Designing a minibinder for a recombinase family protein

The target is a recombinase family protein from Eubacteriales, possibly a single domain of it.

Target sequence: MEQRRGAWIYCAIDAPDDTHDTLKEQFKQLIDYADQMELEVVGSSSDVGAKPLWERNGFRQFVNQVQKGSVKVLLIMNRNCLSRSSMQLARVQILQESHGVRVYSPMEGEIGFSH

Starting binder: MTRKERLYEALKRQTEREAKAYLKRVRAGDTSEDNKARYERLQRMYDVLERPTEESLEEMLAQ

Here is the predicted structure of the unmutated complex.
Amino acid sequence: MEQRRGAWIYCAIDAPDDTHDTLKEQFKQLIDYADQMELEVVGSSSDVGAKPLWERNGFRQFVNQVQKGSVKVLLIMNRNCLSRSSMQLARVQILQESHGVRVYSPMEGEIGFSH
Amino acid sequence: MTRKERLYEALKRQTEREAKAYLKRVRAGDTSEDNKARYERLQRMYDVLERPTEESLEEMLAQ
């Protein structure tokens, strides 16, 4: 049994590209946050643009690791890194509750999904 | 509303109902194969809603 929960770092911006290193800055903050929470970072991914979550290559990498059982924590900068769509957030809730995944943000603390 | 839009809204409502029922079972500790099958069905329903075609919407609703 591992002493640290496995965490995935997910960086995202709504802009169509990242010419200003915003994703790099998110990653720097999230890796520090994971250390503060004593989490084992299993991996990371990133996306640009406002596609539905399951169409995002970086988000699907996270989903794949959750389904394999290697990830129990998702780290994001804030709720907007995911989606403002209630349907997409409901799908996240399904994933979260089905696999015991918890979501944290250094700006918001633990993020919950109602529905 | 177009036929595609009507089918989309119908599947969306059904998906919402089934998702709520599924989560209630999860919270009650249901780890049965029946509930795992509900999870897999929900994943298919969401996949259709994210890339809807009239054919895929009809097919999913018929299941």

All structures here are computed, and every effect on binding is a prediction drawn from them rather than a measurement.

Mutant 1. In the starting binder, our first baseline, Arg27 on helix 1 forms a salt bridge with target Glu97, and Tyr46 on helix 2 rests against target Met87 and Arg91. What follows from swaps R27Q and Y46F? Result: The pair is predicted to impair binding and is dropped. No reliable complex emerges. Neutral glutamine cannot keep the salt bridge, a plausible cause, though this mutant alone cannot separate the swaps.

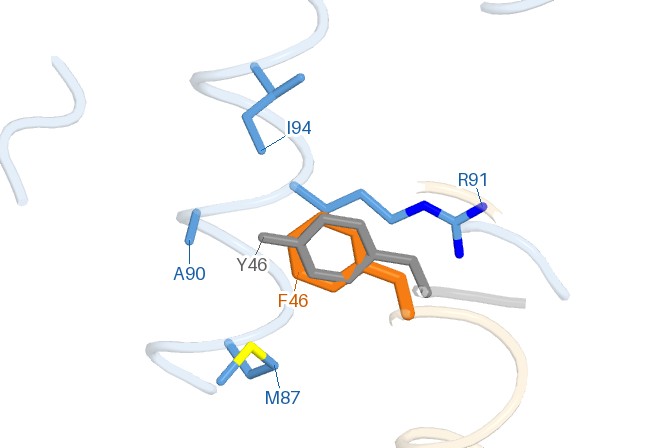
Y46F beside target Met87, Ala90, Arg91 and Ile94, with the old side chain gray, the new one orange and target residues blue. These views use one predicted model apiece and draw its polar contacts as dashes; the text goes by what most predictions agree on, which may be fewer bonds.

Mutant 2. Binder Tyr39, on helix 2, lies against target Ile94, Ser98 and His99, while Tyr46 meets target Met87 and Arg91. What if both lose their hydroxyls through Y39F and Y46F? Result: Predicted binding is essentially unchanged, and the baseline stays. Both rings keep their partners, and Phe46 also reaches target Ile94. The hydroxyls appear dispensable, which points to R27Q as the likelier problem in mutant 1.

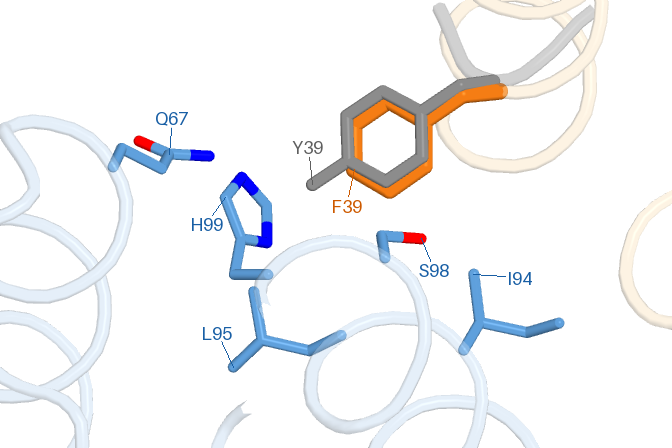
Y39F with target Gln67, Ile94, Leu95, Ser98 and His99.

Mutant 3. Binder Asn35, on helix 2, has no lasting contact with the target. How does N35K fare together with Y46F, at the ring touching target Met87 and Arg91? Result: This combination is predicted to improve binding and becomes the baseline. Phe46 adds target Ile94 to its partners, binder Lys12 and Glu16 meet target Met87, and binder Val26 meets target Glu97. Lys35 makes no consistent contact. Closer nonpolar packing may explain the gain, but neither swap can be credited alone.

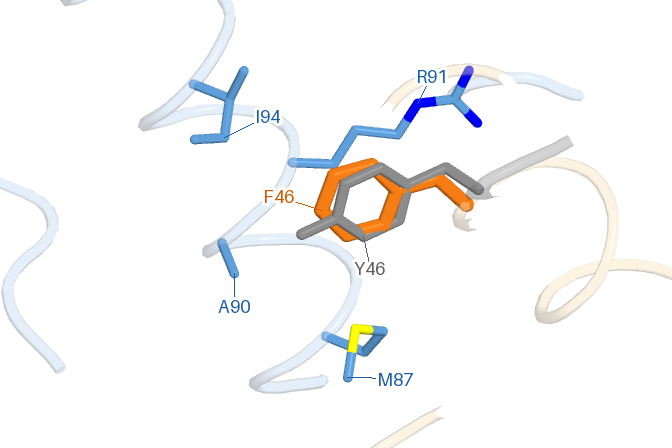
Y46F amid target Met87, Ala90, Arg91 and Ile94.

Mutant 4. Binder Gln43, on helix 2, hydrogen-bonds to target Arg91. What does Q43M do? Result: The swap is computed to be about neutral and is not kept. Met43 lies against target Arg91 and Ile94, and binder Phe46 picks up target Ala90. The new packing probably just offsets the lost hydrogen bond.

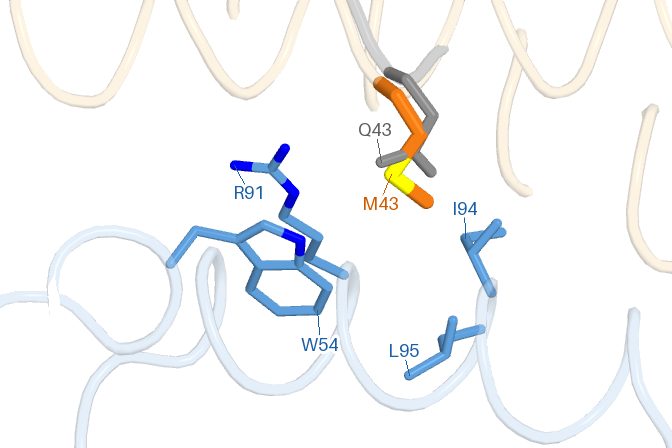
Q43M near target Trp54, Arg91, Ile94 and Leu95.

Mutant 5. On binder helix 1, Glu16 touches target Met87, while Tyr22 covers target Ile94 and hydrogen-bonds to target Ser98. What is the effect of E16Q with Y22R? Result: The two are computed to be strongly unfavorable, so the baseline stands. The binder can no longer be placed with any certainty. Y22R is the more suspect swap, since a flexible, charged side chain is a poor substitute for a ring over isoleucine, but E16Q may contribute.

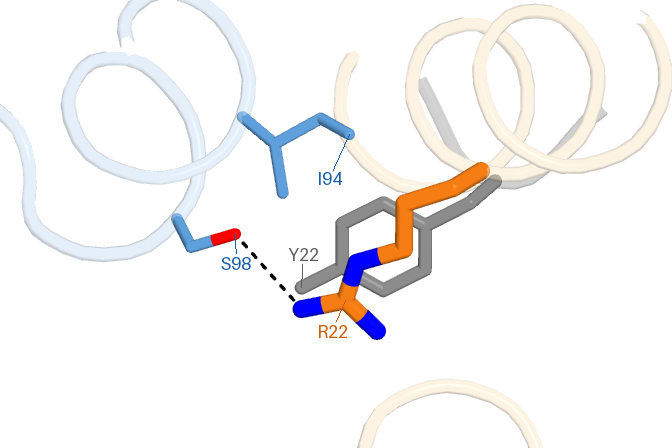
Y22R alongside target Ile94 and Ser98.

Mutant 6. Binder Phe46 sits against target Met87, Arg91 and Ile94. How does the interface respond to F46D? Result: This single swap is predicted to impair binding severely and is discarded. The model finds no dependable arrangement. Although aspartate might seem a partner for target Arg91, the site probably needs broad nonpolar cover for methionine, isoleucine and the arginine's hydrocarbon stem. A short carboxylate offers little cover and is costly to bury.

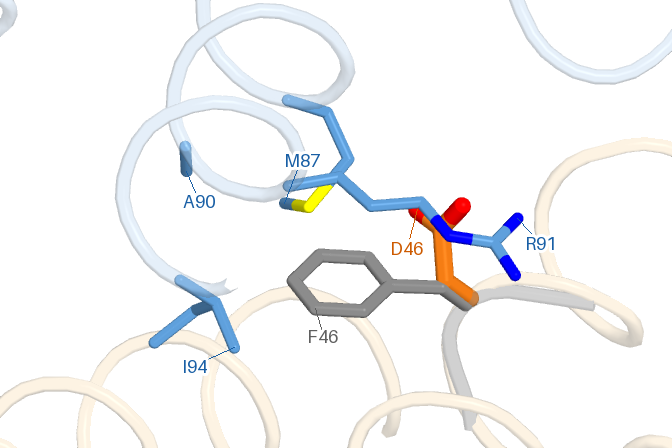
F46D, shown by superposition with target Met87, Ala90, Arg91 and Ile94.

Mutant 7. Binder Tyr22 contacts target Ile94 and Ser98, and Arg51, in the loop after helix 2, forms a salt bridge with target Glu55. What happens with Y22V and R51M? Result: Binding is predicted to be greatly impaired, and neither swap is kept. Val22 loses steady contact, and Met51 touches target Glu55 without a charge to pair with it. Binder Tyr39 also leaves target Ser98 and His99. New contacts from binder Leu42 to target Ile94 and binder Glu50 to target Pro52 apparently cannot compensate. Either the missing ring or the missing charge could be responsible.

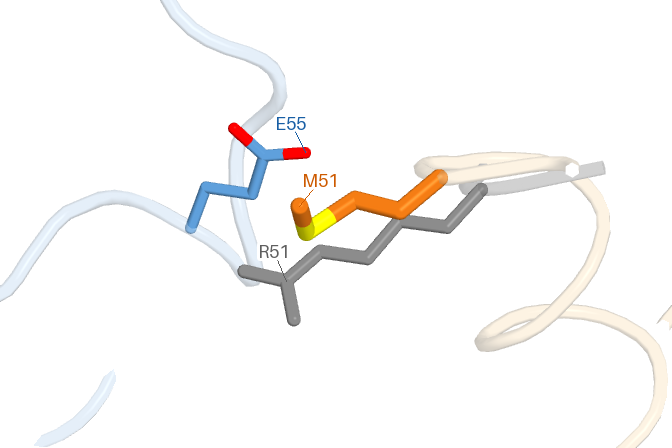
R51M next to target Glu55.

Mutant 8. Binder Phe46 covers target Met87, Arg91 and Ile94, and Arg51 pairs with target Glu55. Where do F46L and R51N lead? Result: The computed effect is highly unfavorable, leaving the baseline in place. No trustworthy complex is found. Leucine is nonpolar but may cover too little, and asparagine cannot form the salt bridge. Both mutants that remove Arg51 fare badly, though each also removes an aromatic ring, so its own importance remains uncertain.

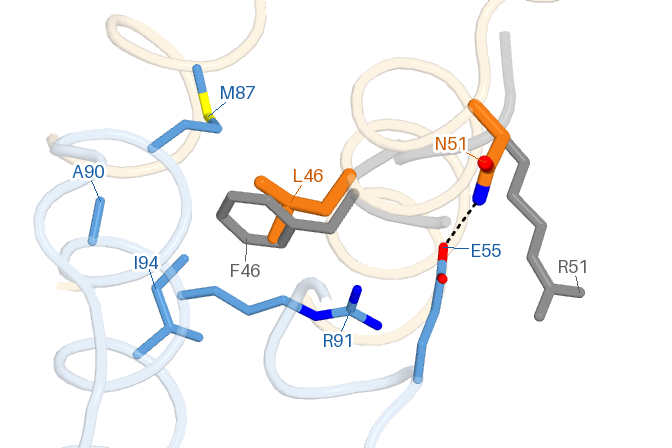
F46L and R51N with target Glu55, Met87, Ala90, Arg91 and Ile94.

Mutant 9. Binder Tyr39 lies against target Ile94, Ser98 and His99. What comes of Y39K? Result: Little change in binding is predicted, and the swap is set aside. The binder shifts, with Lys39 touching target Ile94 and forming a salt bridge with target Glu97. Binder Thr15 and Ala19 reach target Met87, and binder Lys20 reaches target Ser86. Meanwhile, binder Tyr22 loses its hydrogen bond to target Ser98, and binder Leu23 leaves target Ile94 and Glu97. The gains and losses seem to cancel.

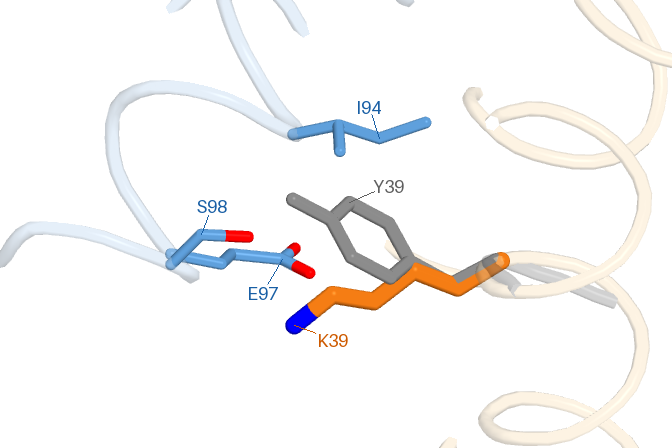
Y39K with target Ile94, Glu97 and Ser98, the two binders superimposed.

Mutant 10. Binder Leu23, on helix 1, nestles against target Gln93, Ile94 and Glu97. What does L23H change? Result: The swap is predicted to impair binding sharply and is rejected. The complex has no well-defined position for the binder. Leucine probably fits both the isoleucine and the hydrocarbon portions of its polar neighbors, a fit that a flat, polar imidazole would struggle to reproduce.

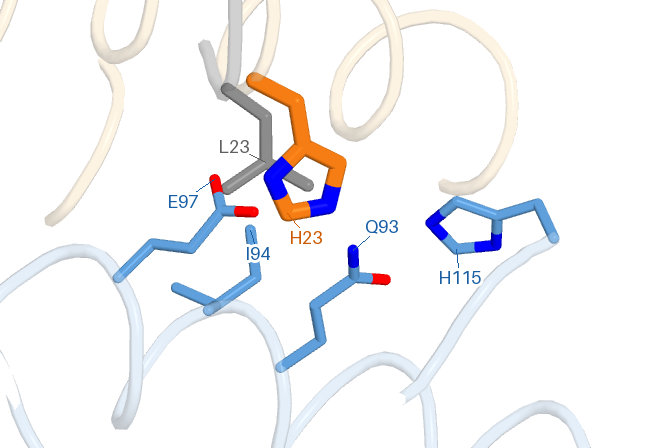
L23H among target Gln93, Ile94, Glu97 and His115.

Mutant 11. On binder helix 1, Ala19 only grazes target Ile94, and Arg25 makes no persistent target contact. What do A19S and R25K do? Result: Together they are computed to be favorable, and both enter the baseline. Ser19 still just brushes target Ile94, and Lys25 remains out of steady contact. Binder Glu50 now lies near target Glu55, a like-charge pairing that would not be expected to help. The contacts do not explain the gain.

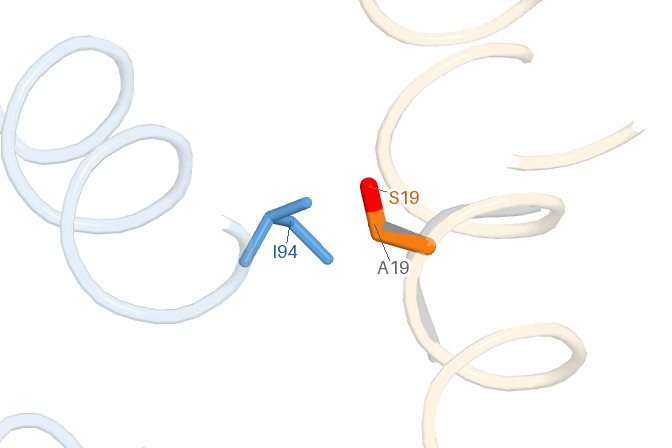
A19S beside target Ile94.

Mutant 12. Binder Thr15, on helix 1, makes only glancing contact with target Met87. How does T15W fare? Result: Binding is predicted to be impaired, so threonine stays. Trp15 lies against target Met87 and Ala90, but binder Lys12 and Glu16 lose their contact with that methionine. The bulky indole may hold its neighbors away from the target.

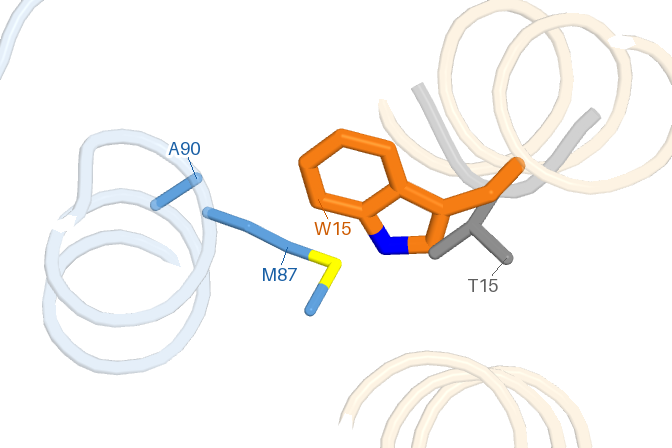
T15W with target Met87 and Ala90.

Mutant 13. Binder Tyr22 covers target Ile94 and hydrogen-bonds to target Ser98, while binder Gln43 hydrogen-bonds to target Arg91. What follows from Y22F with Q43M? Result: The swaps are predicted to improve binding, giving a new baseline. Phe22 still touches target Ile94 and Ser98. Met43 meets target Arg91 and Ile94 and makes a backbone hydrogen bond with the arginine. Binder Lys35 now contacts target Ser98 and bonds to its backbone, and binder Tyr39 bonds to target Gln67. Binder Lys12 and Glu16 leave target Met87, and Phe46 leaves target Ile94. Q43M alone was neutral in an earlier baseline, so Y22F or the combination may be responsible. At position 22, the ring seems to matter more than the hydroxyl.

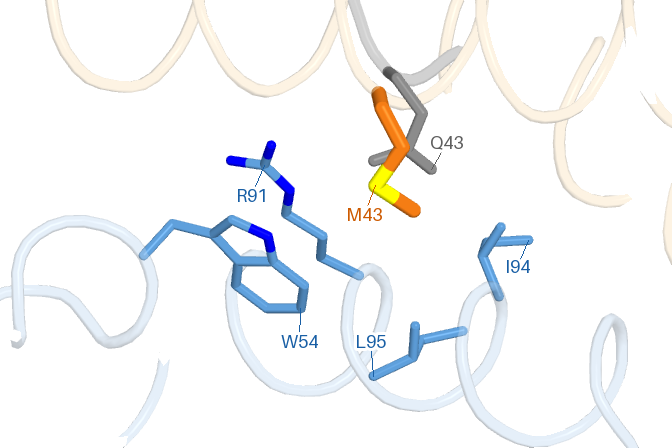
Q43M with target Trp54, Arg91, Ile94 and Leu95.

Mutant 14. On binder helix 2, Leu42 touches target Ile94, and Phe46 now meets target Met87, Ala90 and Arg91. What if L42F and F46M are made together? Result: They are computed to be very unfavorable and are not carried forward. No credible bound structure results. Phe42 may crowd the interface, or flexible Met46 may cover less than a ring does. The latter would agree with the other nonaromatic swaps at position 46, but this mutant cannot decide between them.

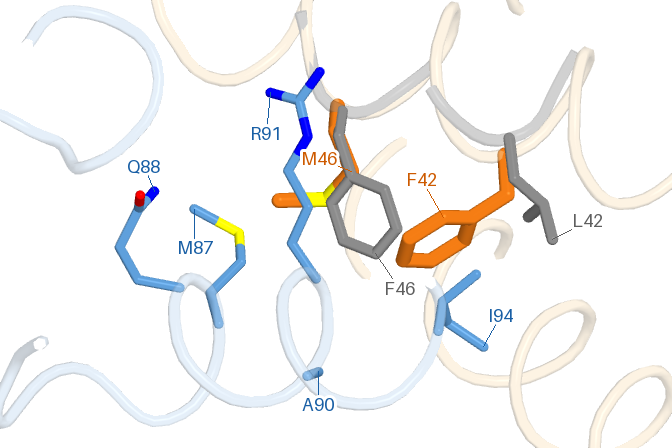
F46M and L42F near target Met87, Gln88, Ala90, Arg91 and Ile94.

Mutant 15. Binder Ser19 sits at the edge of contact with target Ile94. What is the effect of S19V? Result: Valine is computed to be unfavorable, and serine remains. Val19 makes fuller contact with target Ile94, and binder Lys12, Thr15 and Glu16 meet target Met87. However, binder Phe22 and Lys35 both lose target Ser98, including the lysine's hydrogen bond. The branched side chain may tilt the binder away from that end of the site.

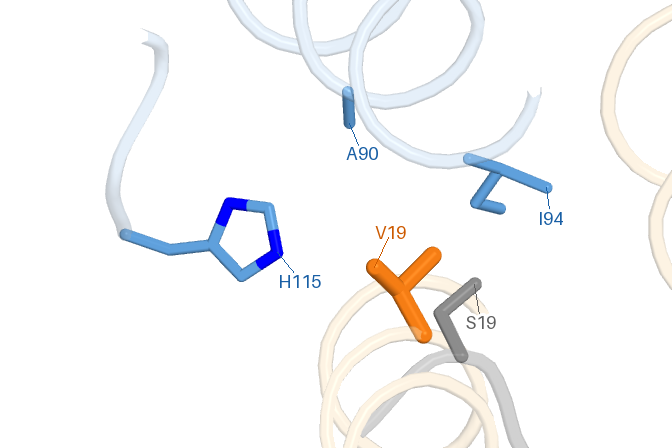
S19V beside target Ala90, Ile94 and His115.

Mutant 16. In the current baseline, binder Thr15 has no steady contact with the target. What does T15L do? Result: The swap is predicted to improve binding and is kept. Leu15 makes no steady contact either, but binder Lys12 regains target Met87 and binder Phe46 regains target Ile94. The benefit is probably indirect: leucine suits a helix better than threonine does and is less bulky than tryptophan.

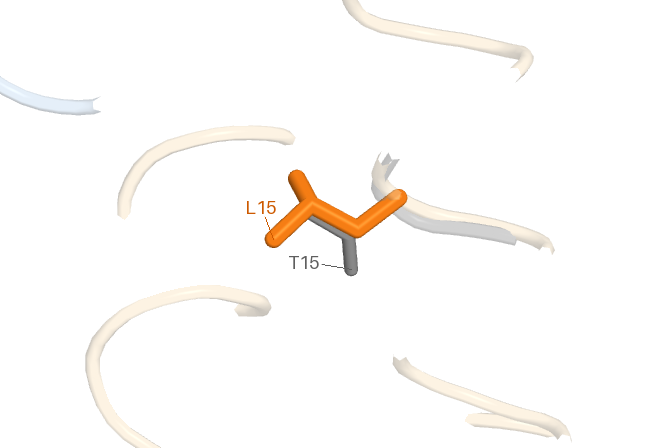
T15L on the binder, with no target residue near enough to be drawn.

Mutant 16 is the best design overall, carrying T15L, A19S, Y22F, R25K, N35K, Q43M and Y46F. It is predicted to bind far better than the starting binder, and its interface is modelled with confidence.

Final binder: MTRKERLYEALKRQLERESKAFLKKVRAGDTSEDKKARYERLMRMFDVLERPTEESLEEMLAQ

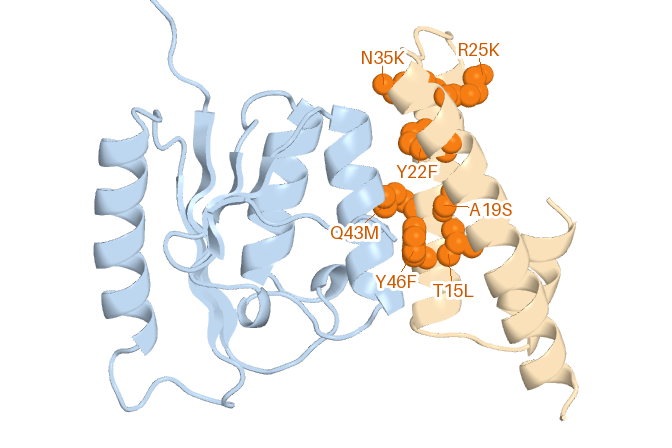
The final complex, with the target pale blue, the binder pale orange and side chains that differ from the start as orange spheres.

For this target, the predictions favor nonpolar cover along the helix running from its Met87 to its His99, centered on its Ile94. The best-supported binder features are an aromatic ring at 46, over target Met87, Ala90, Arg91 and Ile94, and leucine at 23, against target Gln93, Ile94 and Glu97. A ring at binder position 22 also appears important, with phenylalanine in the best design. Binder Leu42 and Met43 complete the patch, while position 39 tolerates tyrosine, phenylalanine or lysine.

Around that core, the predictions favor keeping binder Arg27 opposite target Glu97 and binder Arg51 opposite target Glu55, although neither was swapped alone. Binder Asp47 pairs with target Arg91 but was never varied, and binder Lys35 bonds to the backbone of target Ser98. A small residue is preferred at binder position 19, and leucine at 15.

The predictions argue against aspartate at binder position 46, histidine at 23, tryptophan at 15 and valine at 19 and, less certainly, against any loss of the rings at 22 and 46. A new contact is a poor bargain when it pulls neighboring residues off the target.